The target was a CULT domain-containing protein from unclassified Gammaproteobacteria.

Target sequence: MDTVIPCYWFDTTGNPDAVAKVREHEADIDRGKKIRCRSCEHIVTDDGQRIAVDNSHSHHKTNPNGVEYHFQCFGQAPGCDAYGVATAEHTWFTGYRWQIAVCNSCGEHLGWYFRGEASFYGLITARLIQDAERPG

Starting minibinder sequence: MDEELKKLVKELMEEVKDDPKERRELQALLIFLDSGFVSPETQQKVKQIIEEIKRRYRKKKKKKQ

A model of the two together, with the target as the first chain:
């Protein structure tokens, strides 16, 4: 454990591969900040799940109807369910099919499950609550 | 064509309103249909999903009675 690379802030030199750039180090051991659905506060993932895809954790993309999304990439999101057809139509990530991902408590559209070489979730940041350190 | 599928989804959402899990899946399907172009091939897959949910739900209702 003598060479620890800080994980989810890092996505530049030394890790050019697109998908499974592991951003983990000790985040899983730190009680980790929970990430919740903004509509119902259900826990959907945590900071230990953050990954970079195409060398970026955050992405700004537009769908075919002109709707813009700012989303972040996560390896797992246990509080989400992905439903329906997995399609490559209009995918933002070549080689991936996407499915709609929703909060598995309230059904809010939180993003997409991208199925491919190393599957991942893209979660819409405006629809999440990311816990900061709380005074209590 | 997409509008007809959206109608079918919304009608089924009302039918299954007592089953939150089925409603969530249908809600996701509606979101999918609203996301943009849906090829005829994908529309057929959507129709198959609608029928599977309907079959699954009706089977559950009959067993619970």
């Amino acid at each position: 454990m003598d060479t620890v690379i800080p994980c989810y802030w890092f996505d530049t030199t030394g890790n050019p591969d697109a998908v499974a750039k592991v951003r983990e180090h000790e985040a899983d051991i730190d009680r980790g900040k929970k990430i919740r659905c903004r509509s119902c506060e259900h826990i959907v993932t945590d900071d230990g799940q953050r990954i970079a895809v195409d060398n970026s954790h955050s992405h700004h993309k537009t769908n075919p109807n002109g709707v813009e999304y700012h989303f972040q990439c996560f390896g797992q999101a246990p509080g989400c369910d992905a439903y329906g057809v997995a399609t490559a139509e209009h995918t933002w990530f070549t080689g991936y099919r996407w499915q709609i991902a929703v909060c598995n408590s309230c059904g809010e559209h939180l993003g997409w499950y991208f199925r491919g070489e190393a599957s991942f979730y893209g979660l819409i940041t405006a629809r999440l609550i990311q816990d900061a350190e709380r005074p209590g | 064509m997409d509008e007809e599928l959206k109608k079918l989804v919304k009608e089924l959402m009302e039918e299954v309103k007592d089953d939150p899990k089925e409603r969530r899946e249908l809600q996701a399907l509606l979101i999918f249909l609203d996301s943009g172009f849906v090829s005829p091939e994908t529309q057929q897959k959507v129709k198959q999903i609608i029928e599977e949910i309907k079959r699954r739900y009706r089977k559950k209702k009959k067993k619970k009675q």

All structures and binding effects described here were computed, not measured.

The first design carried T42F. In the starting binder, which served as the reference, Thr42 of helix 3 rested on the target's Val85 and hydrogen-bonded to its Glu89. T42F was predicted to make binding much weaker. No reliable bound structure emerged, perhaps because a bulky ring could not replace the hydroxyl's bond to Glu89.

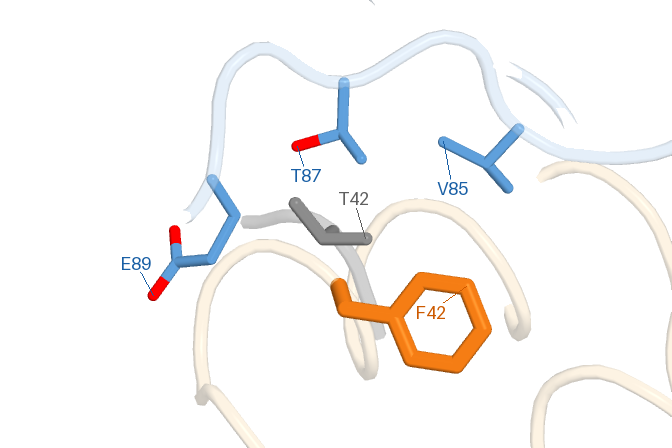
T42F beside target Val85, Thr87 and Glu89, with the old side chain in gray, the new one in orange and target residues in blue. Dashes in these pictures mark polar contacts in a single prediction; the text follows the consensus of the predictions, so the two can differ.

T42K replaced the same threonine, again at target Val85 and Glu89. This variant's predicted grip on the target was far looser than the reference's. The model could not place the binder with confidence. Lysine can pair with glutamate, but opposite charge alone was apparently not enough here.

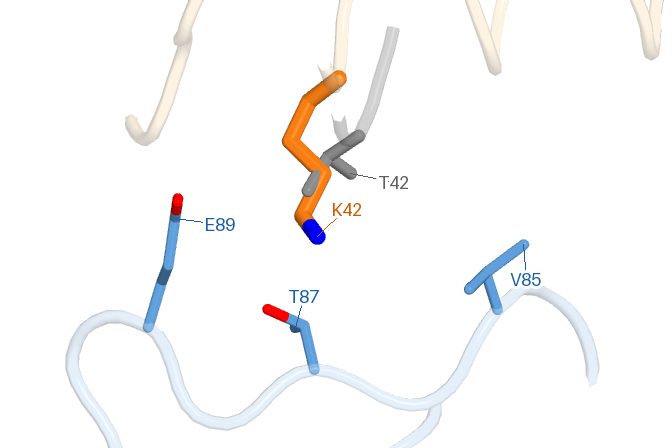
T42K with target Val85, Thr87 and Glu89.

Q27L+T42V changed that threonine together with Gln27 of helix 2, which lay against target Gly107 and hydrogen-bonded to its backbone. In this variant, the binder's modelled hold was weaker. Leu27 only grazed Gly107, and Val42 only grazed the target's Thr87 and Glu89. Both edits removed a hydrogen-bonding group, and either could have caused the loss.

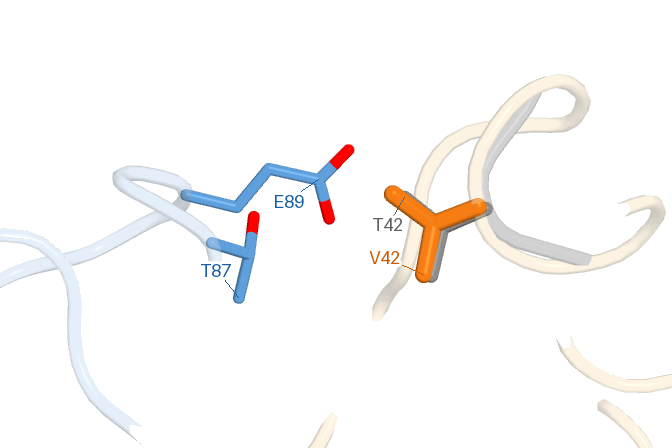
T42V near target Thr87 and Glu89, with the old binder laid onto the new pose.

R24E reversed a charge in helix 2, where Arg24 touched target Asn104 and Gly107 and hydrogen-bonded to the Asn104 backbone. The prediction classed this mutant as strongly affinity-reducing. It gave no dependable pose. A likely reason is that backbone carbonyls need a hydrogen-bond donor, which a charged glutamate lacks.

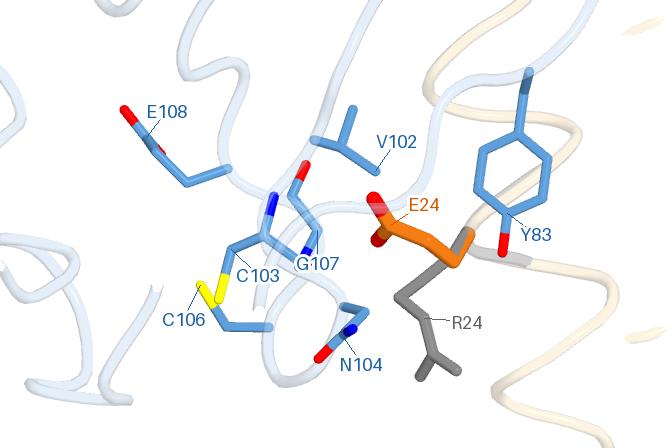
R24E near target Tyr83, Asn104 and Gly107, with the variant laid onto the earlier design's pose.

E25Q altered the next residue, Glu25, which leaned on target Tyr83. The computed outcome was a gain in binding, and this design became the reference. Gln25 still leaned on Tyr83, while the binder's Arg24 lost its bond to the target's Asn104 backbone. These contacts did not explain the gain, though removing a negative charge may have helped.

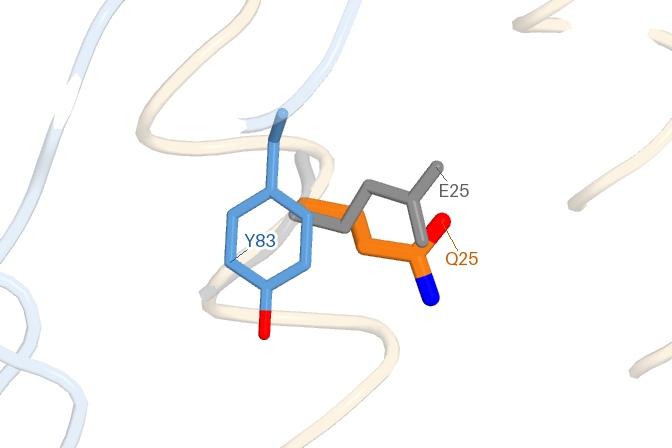
E25Q beside target Tyr83.

F32Y added a hydroxyl to Phe32 of helix 2, whose ring sat against target Val85, Thr87, Trp98 and Ile100. The edit was predicted to make binding much weaker. Tyr32 kept Trp98 and Ile100 but lost the other two, and the binder's Ala28 came away from Ile100. The longer ring system probably fitted poorly, and a new bond from binder Arg24 to the target's Ser105 backbone did not compensate.

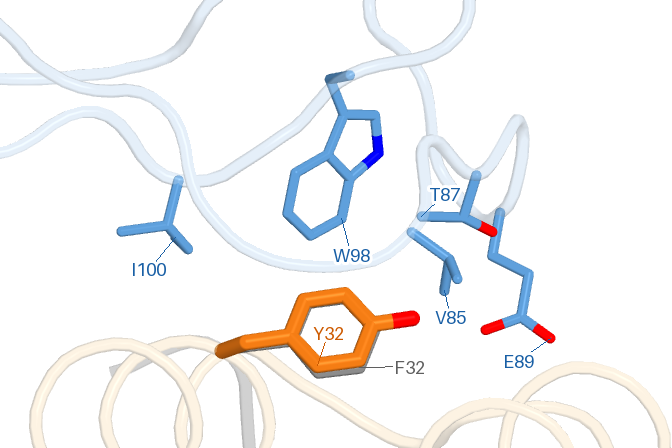
F32Y among target Val85, Thr87, Trp98 and Ile100.

F32Q+V38F changed the same phenylalanine along with Val38, a binder loop residue that just brushed target Glu89. The variant's predicted grip was tighter than before, and both edits joined E25Q in the reference. Gln32 packed against the target's Gly84, Val85, Trp98 and Ile100 and hydrogen-bonded to the Val85 backbone. Phe38 covered the target's Glu89, His90 and Trp98, and binder Arg24 bonded to the backbone of target Asn104 and Ser105. The new polar anchor and the added aromatic surface could both have helped, but neither edit was tested alone.

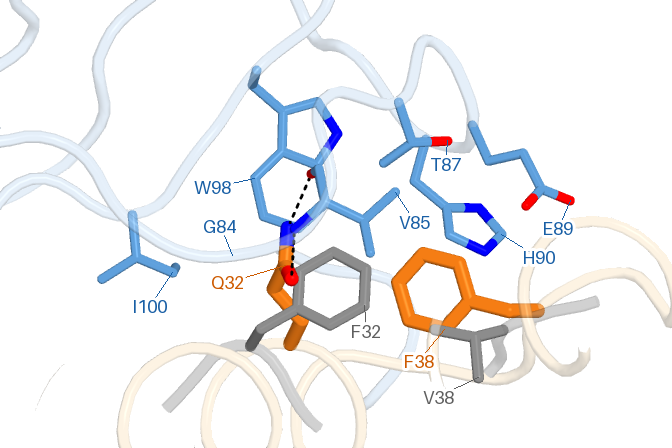
F32Q+V38F with target Gly84, Val85, Glu89, His90, Trp98 and Ile100.

T42N returned to Thr42, whose contact in this reference was its hydrogen bond to target Glu89. The binder's modelled hold was essentially unchanged, so the threonine stayed. Asn42 bonded to both Thr87 and Glu89 of the target, while a backbone bond between binder Ser35 and target Asn65 disappeared. A small, neutral hydrogen-bond donor seemed sufficient here.

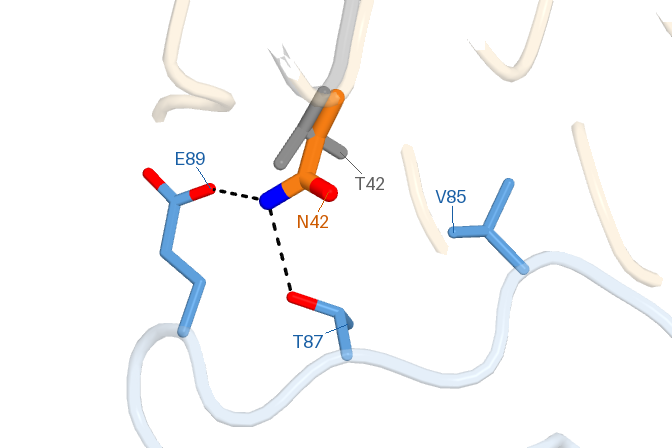
T42N with target Val85, Thr87 and Glu89.

Q27S+I49Y edited two peripheral residues: Gln27, by then only skimming target Gly107, and Ile49 of helix 3, skimming target Val85. The pair was predicted to be affinity-reducing. Neither new side chain kept a steady contact, and the binder shifted. Its Phe37 reached target Asn63 and Pro64, but its Phe38 left Trp98 and its Ser35 lost the bond to Asn65. The shift may explain the loss, although it could not be assigned to one edit.

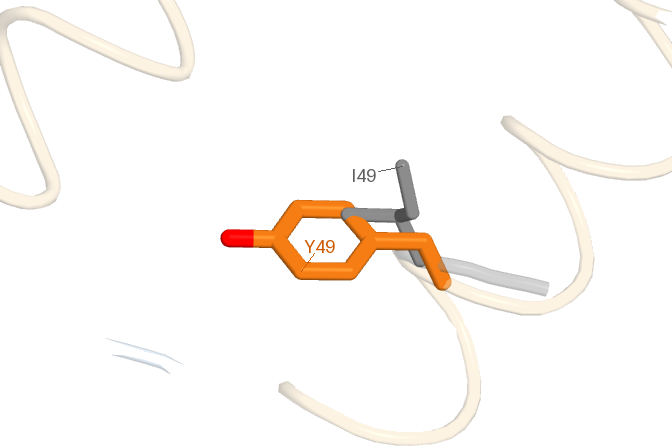
I49Y, with the old binder laid onto the new pose and no target residue close enough to be drawn.

Q32L replaced Gln32, which touched target Gly84, Val85, Trp98 and Ile100 and bonded to the Val85 backbone. The computed outcome was a large loss of binding, with no trustworthy pose. Leucine offered neither glutamine's hydrogen bond nor the broad ring of the original phenylalanine, which suggested that hydrophobicity alone did not satisfy this site.

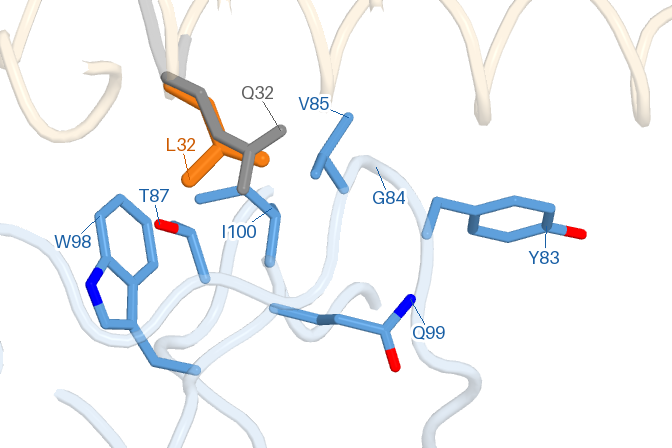
Q32L near target Gly84, Val85, Trp98 and Ile100, with the variant laid onto the earlier design's pose.

D34Q+T42R changed Asp34 of helix 2, whose backbone bonded to target Asn65, and Thr42, the partner of target Glu89. Together the edits were predicted to make binding weaker. Gln34 kept the backbone bond. Arg42 packed on the target's Val85, Thr87 and Glu89, hydrogen-bonded to Thr87 and formed a salt bridge with Glu89. Those richer contacts did not account for the result. Losing the bond from binder Ser35 to target Asn65 was a doubtful explanation too, since T42N had lost it at no apparent cost.

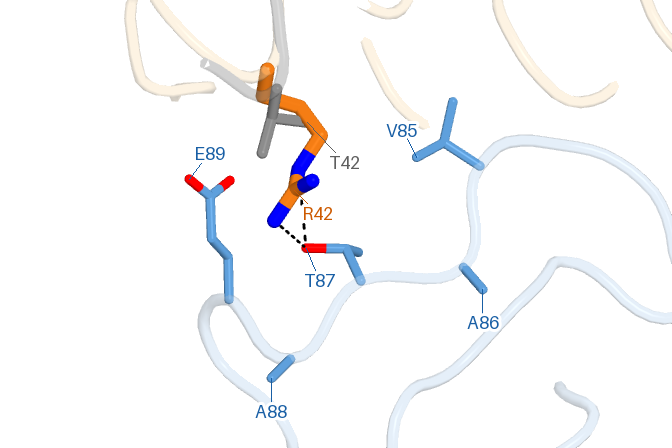
T42R with target Val85, Thr87 and Glu89.

In R24E+F38E, the old Arg24 touched target Tyr83 and Gly107 and bonded to the backbone of Asn104 and Ser105, while Phe38 covered target Glu89, His90 and Trp98. This variant's predicted grip was far looser. Glu24 sat close to the target's Asp81, and Glu38 made only a backbone hydrogen bond to Glu89. Repulsion and lost packing probably both contributed, although R24E alone had already caused a large predicted loss in the starting binder.

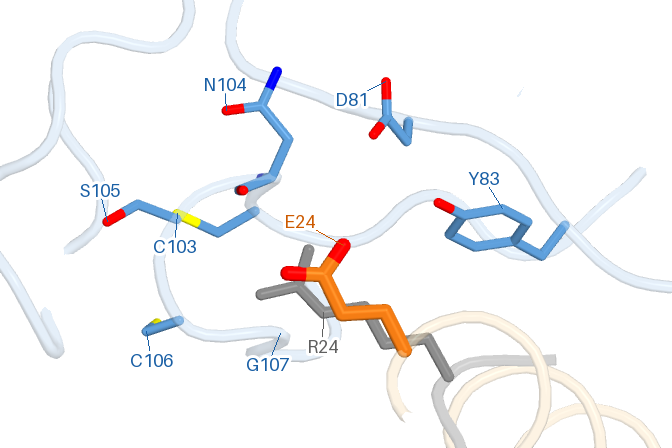
R24E with target Asp81, Tyr83, Asn104, Ser105 and Gly107.

A28G removed the methyl group of Ala28, which sat in helix 2 against target Tyr83 and Ile100. The binder's modelled hold was weaker. Gly28 made only glancing contact with those residues and Gly84, and among other rearrangements the binder's Phe38 left target Trp98. The methyl probably filled a small hollow, and glycine also tends to destabilize a helix.

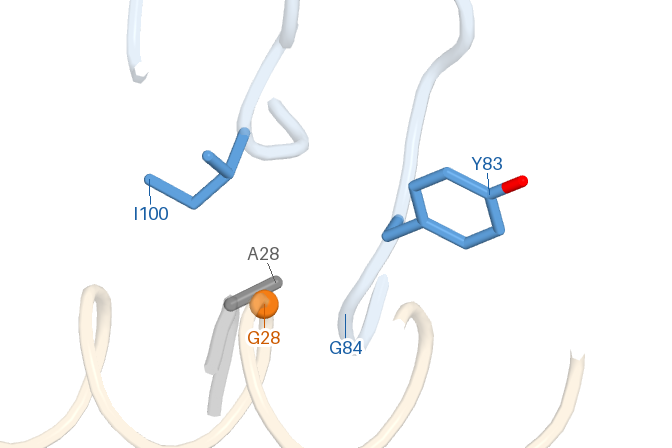
A28G with target Tyr83, Gly84 and Ile100.

A28K put a long, charged side chain at the same spot between target Tyr83 and Ile100. This mutant was predicted to be strongly affinity-reducing. No convincing complex was found, plausibly because a snug, nonpolar space that suited alanine could not take lysine's length or charge.

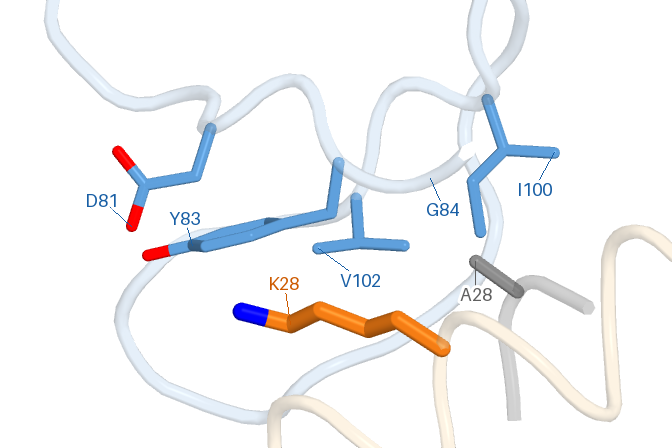
A28K with target Tyr83, Ile100 and Val102.

I31L exchanged Ile31 of helix 2, which rested on target Ile100 and His109, for its isomer. The computed outcome was no real change in binding, and the isoleucine was retained. Leu31 touched the same two residues, so this patch seemed to accept either branching pattern.

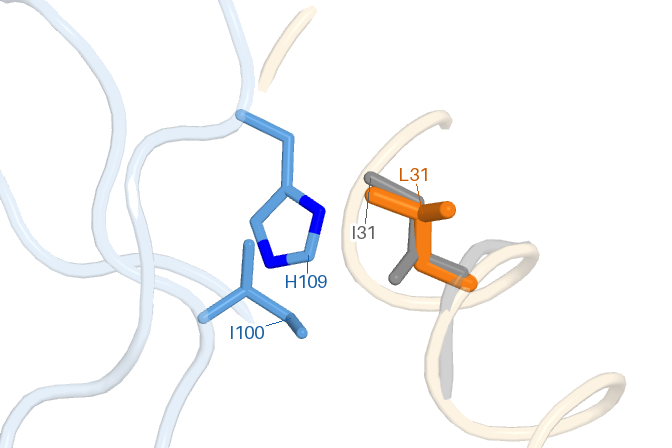
I31L with target Ile100 and His109.

R24H revisited Arg24, with its contacts to target Tyr83 and Gly107 and its bonds to the backbone of Asn104 and Ser105. The edit was predicted to make binding stronger and was carried into the reference. His24 packed on the target's Cys106 and Gly107 and hydrogen-bonded to the Cys106 backbone. In helix 3, Thr42 and Ile49 regained contact with target Val85 and Gly84, respectively, though the binder's Gln25, Leu29 and Ser35 lost contacts. A compact donor may have suited this target loop better than a long, flexible one, and a positive charge appeared unnecessary.

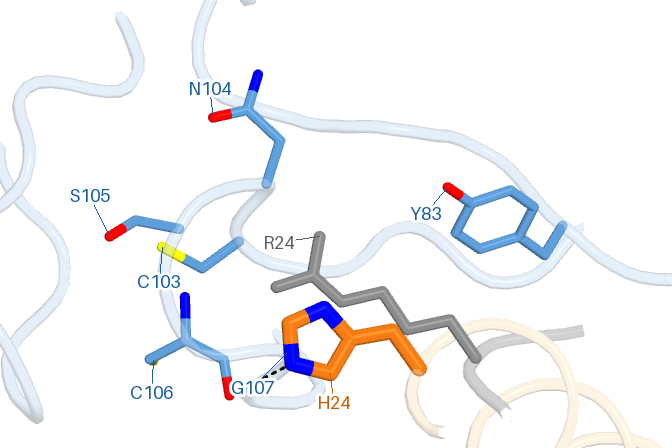
R24H with target Tyr83, Asn104, Ser105, Cys106 and Gly107.

G36Y added a ring at Gly36, a binder loop residue in faint contact with target Pro64, Asn65 and His90. The variant's predicted grip was looser than the reference's. Tyr36 packed on the target's Asn63, Pro64, His90 and Trp98, but binder His24 let go of target Cys106 and binder Ile49 left Gly84. The ring may have nudged the binder off those contacts, or the loop may have needed glycine's flexibility.

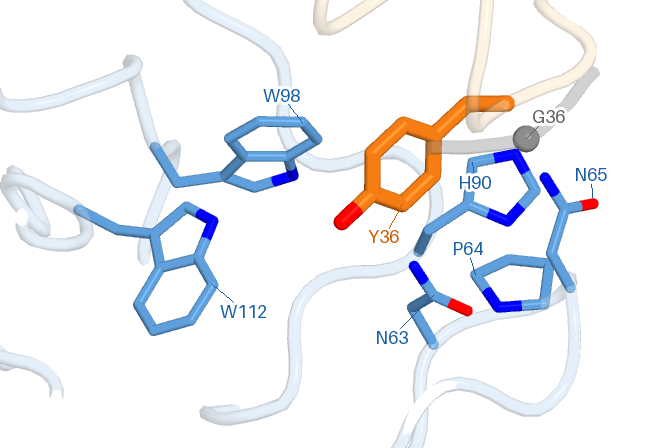
G36Y with target Asn63, Pro64, His90 and Trp98.

A28M+G36R enlarged both Ala28, against target Tyr83 and Ile100, and Gly36, near target Pro64, Asn65 and His90. The binder's modelled hold was much weaker, and its position could not be predicted reliably. Larger residues had already fared poorly at each position, so either edit could have been responsible.

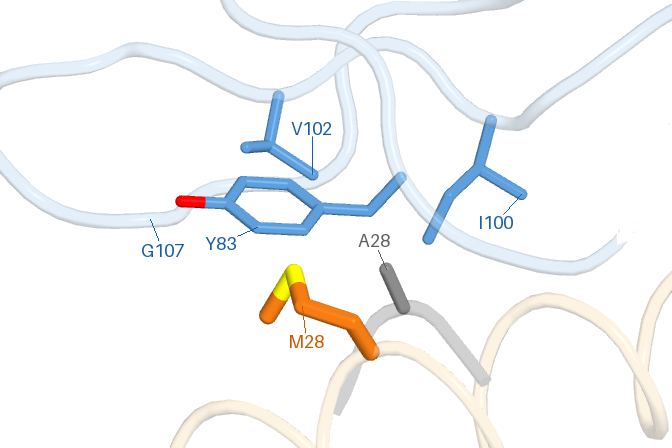
A28M with target Tyr83, Ile100 and Val102.

The best design overall was therefore R24H+E25Q+F32Q+V38F. It was predicted to bind far better than the starting binder, with a confidently modelled interface.

Its sequence was: MDEELKKLVKELMEEVKDDPKERHQLQALLIQLDSGFFSPETQQKVKQIIEEIKRRYRKKKKKKQ

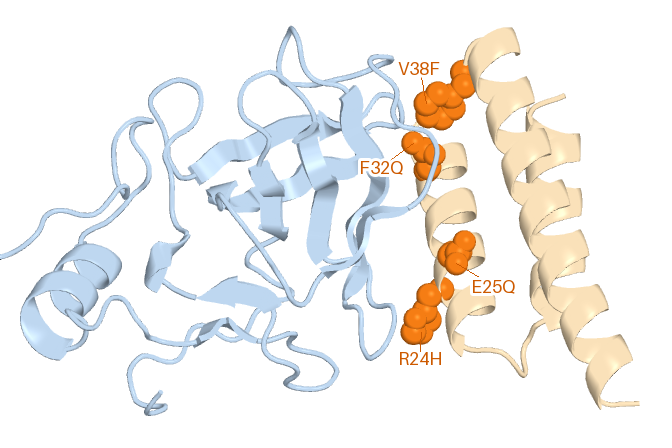
The whole final complex, with the target in pale blue, the binder in pale orange and the side chains that differ from the start as orange spheres.

For this target, the predictions favored a helix lying closely across the strand residues Tyr83, Trp98 and Ile100. Binder position 28 was best as alanine, position 31 took isoleucine or leucine, and position 25 did better with glutamine than glutamate. Position 24 favored a hydrogen-bond donor, especially histidine, facing the backbone of the target loop around Cys106. Glutamine at 32, bonded to the target's Val85 backbone, was favored together with phenylalanine at 38, spread over target Glu89, His90 and Trp98. A small, neutral donor at 42, threonine or asparagine, suited target Glu89, which also bonded to binder Ser39 in the best design.

The predictions argued against glutamate at binder position 24, glycine or long side chains at 28, tyrosine or leucine at 32, a bulky replacement for Gly36, and phenylalanine or lysine at 42. They also showed that extra contacts at an edited residue, even a salt bridge, could accompany weaker predicted binding, so each edit had to be judged across the whole interface.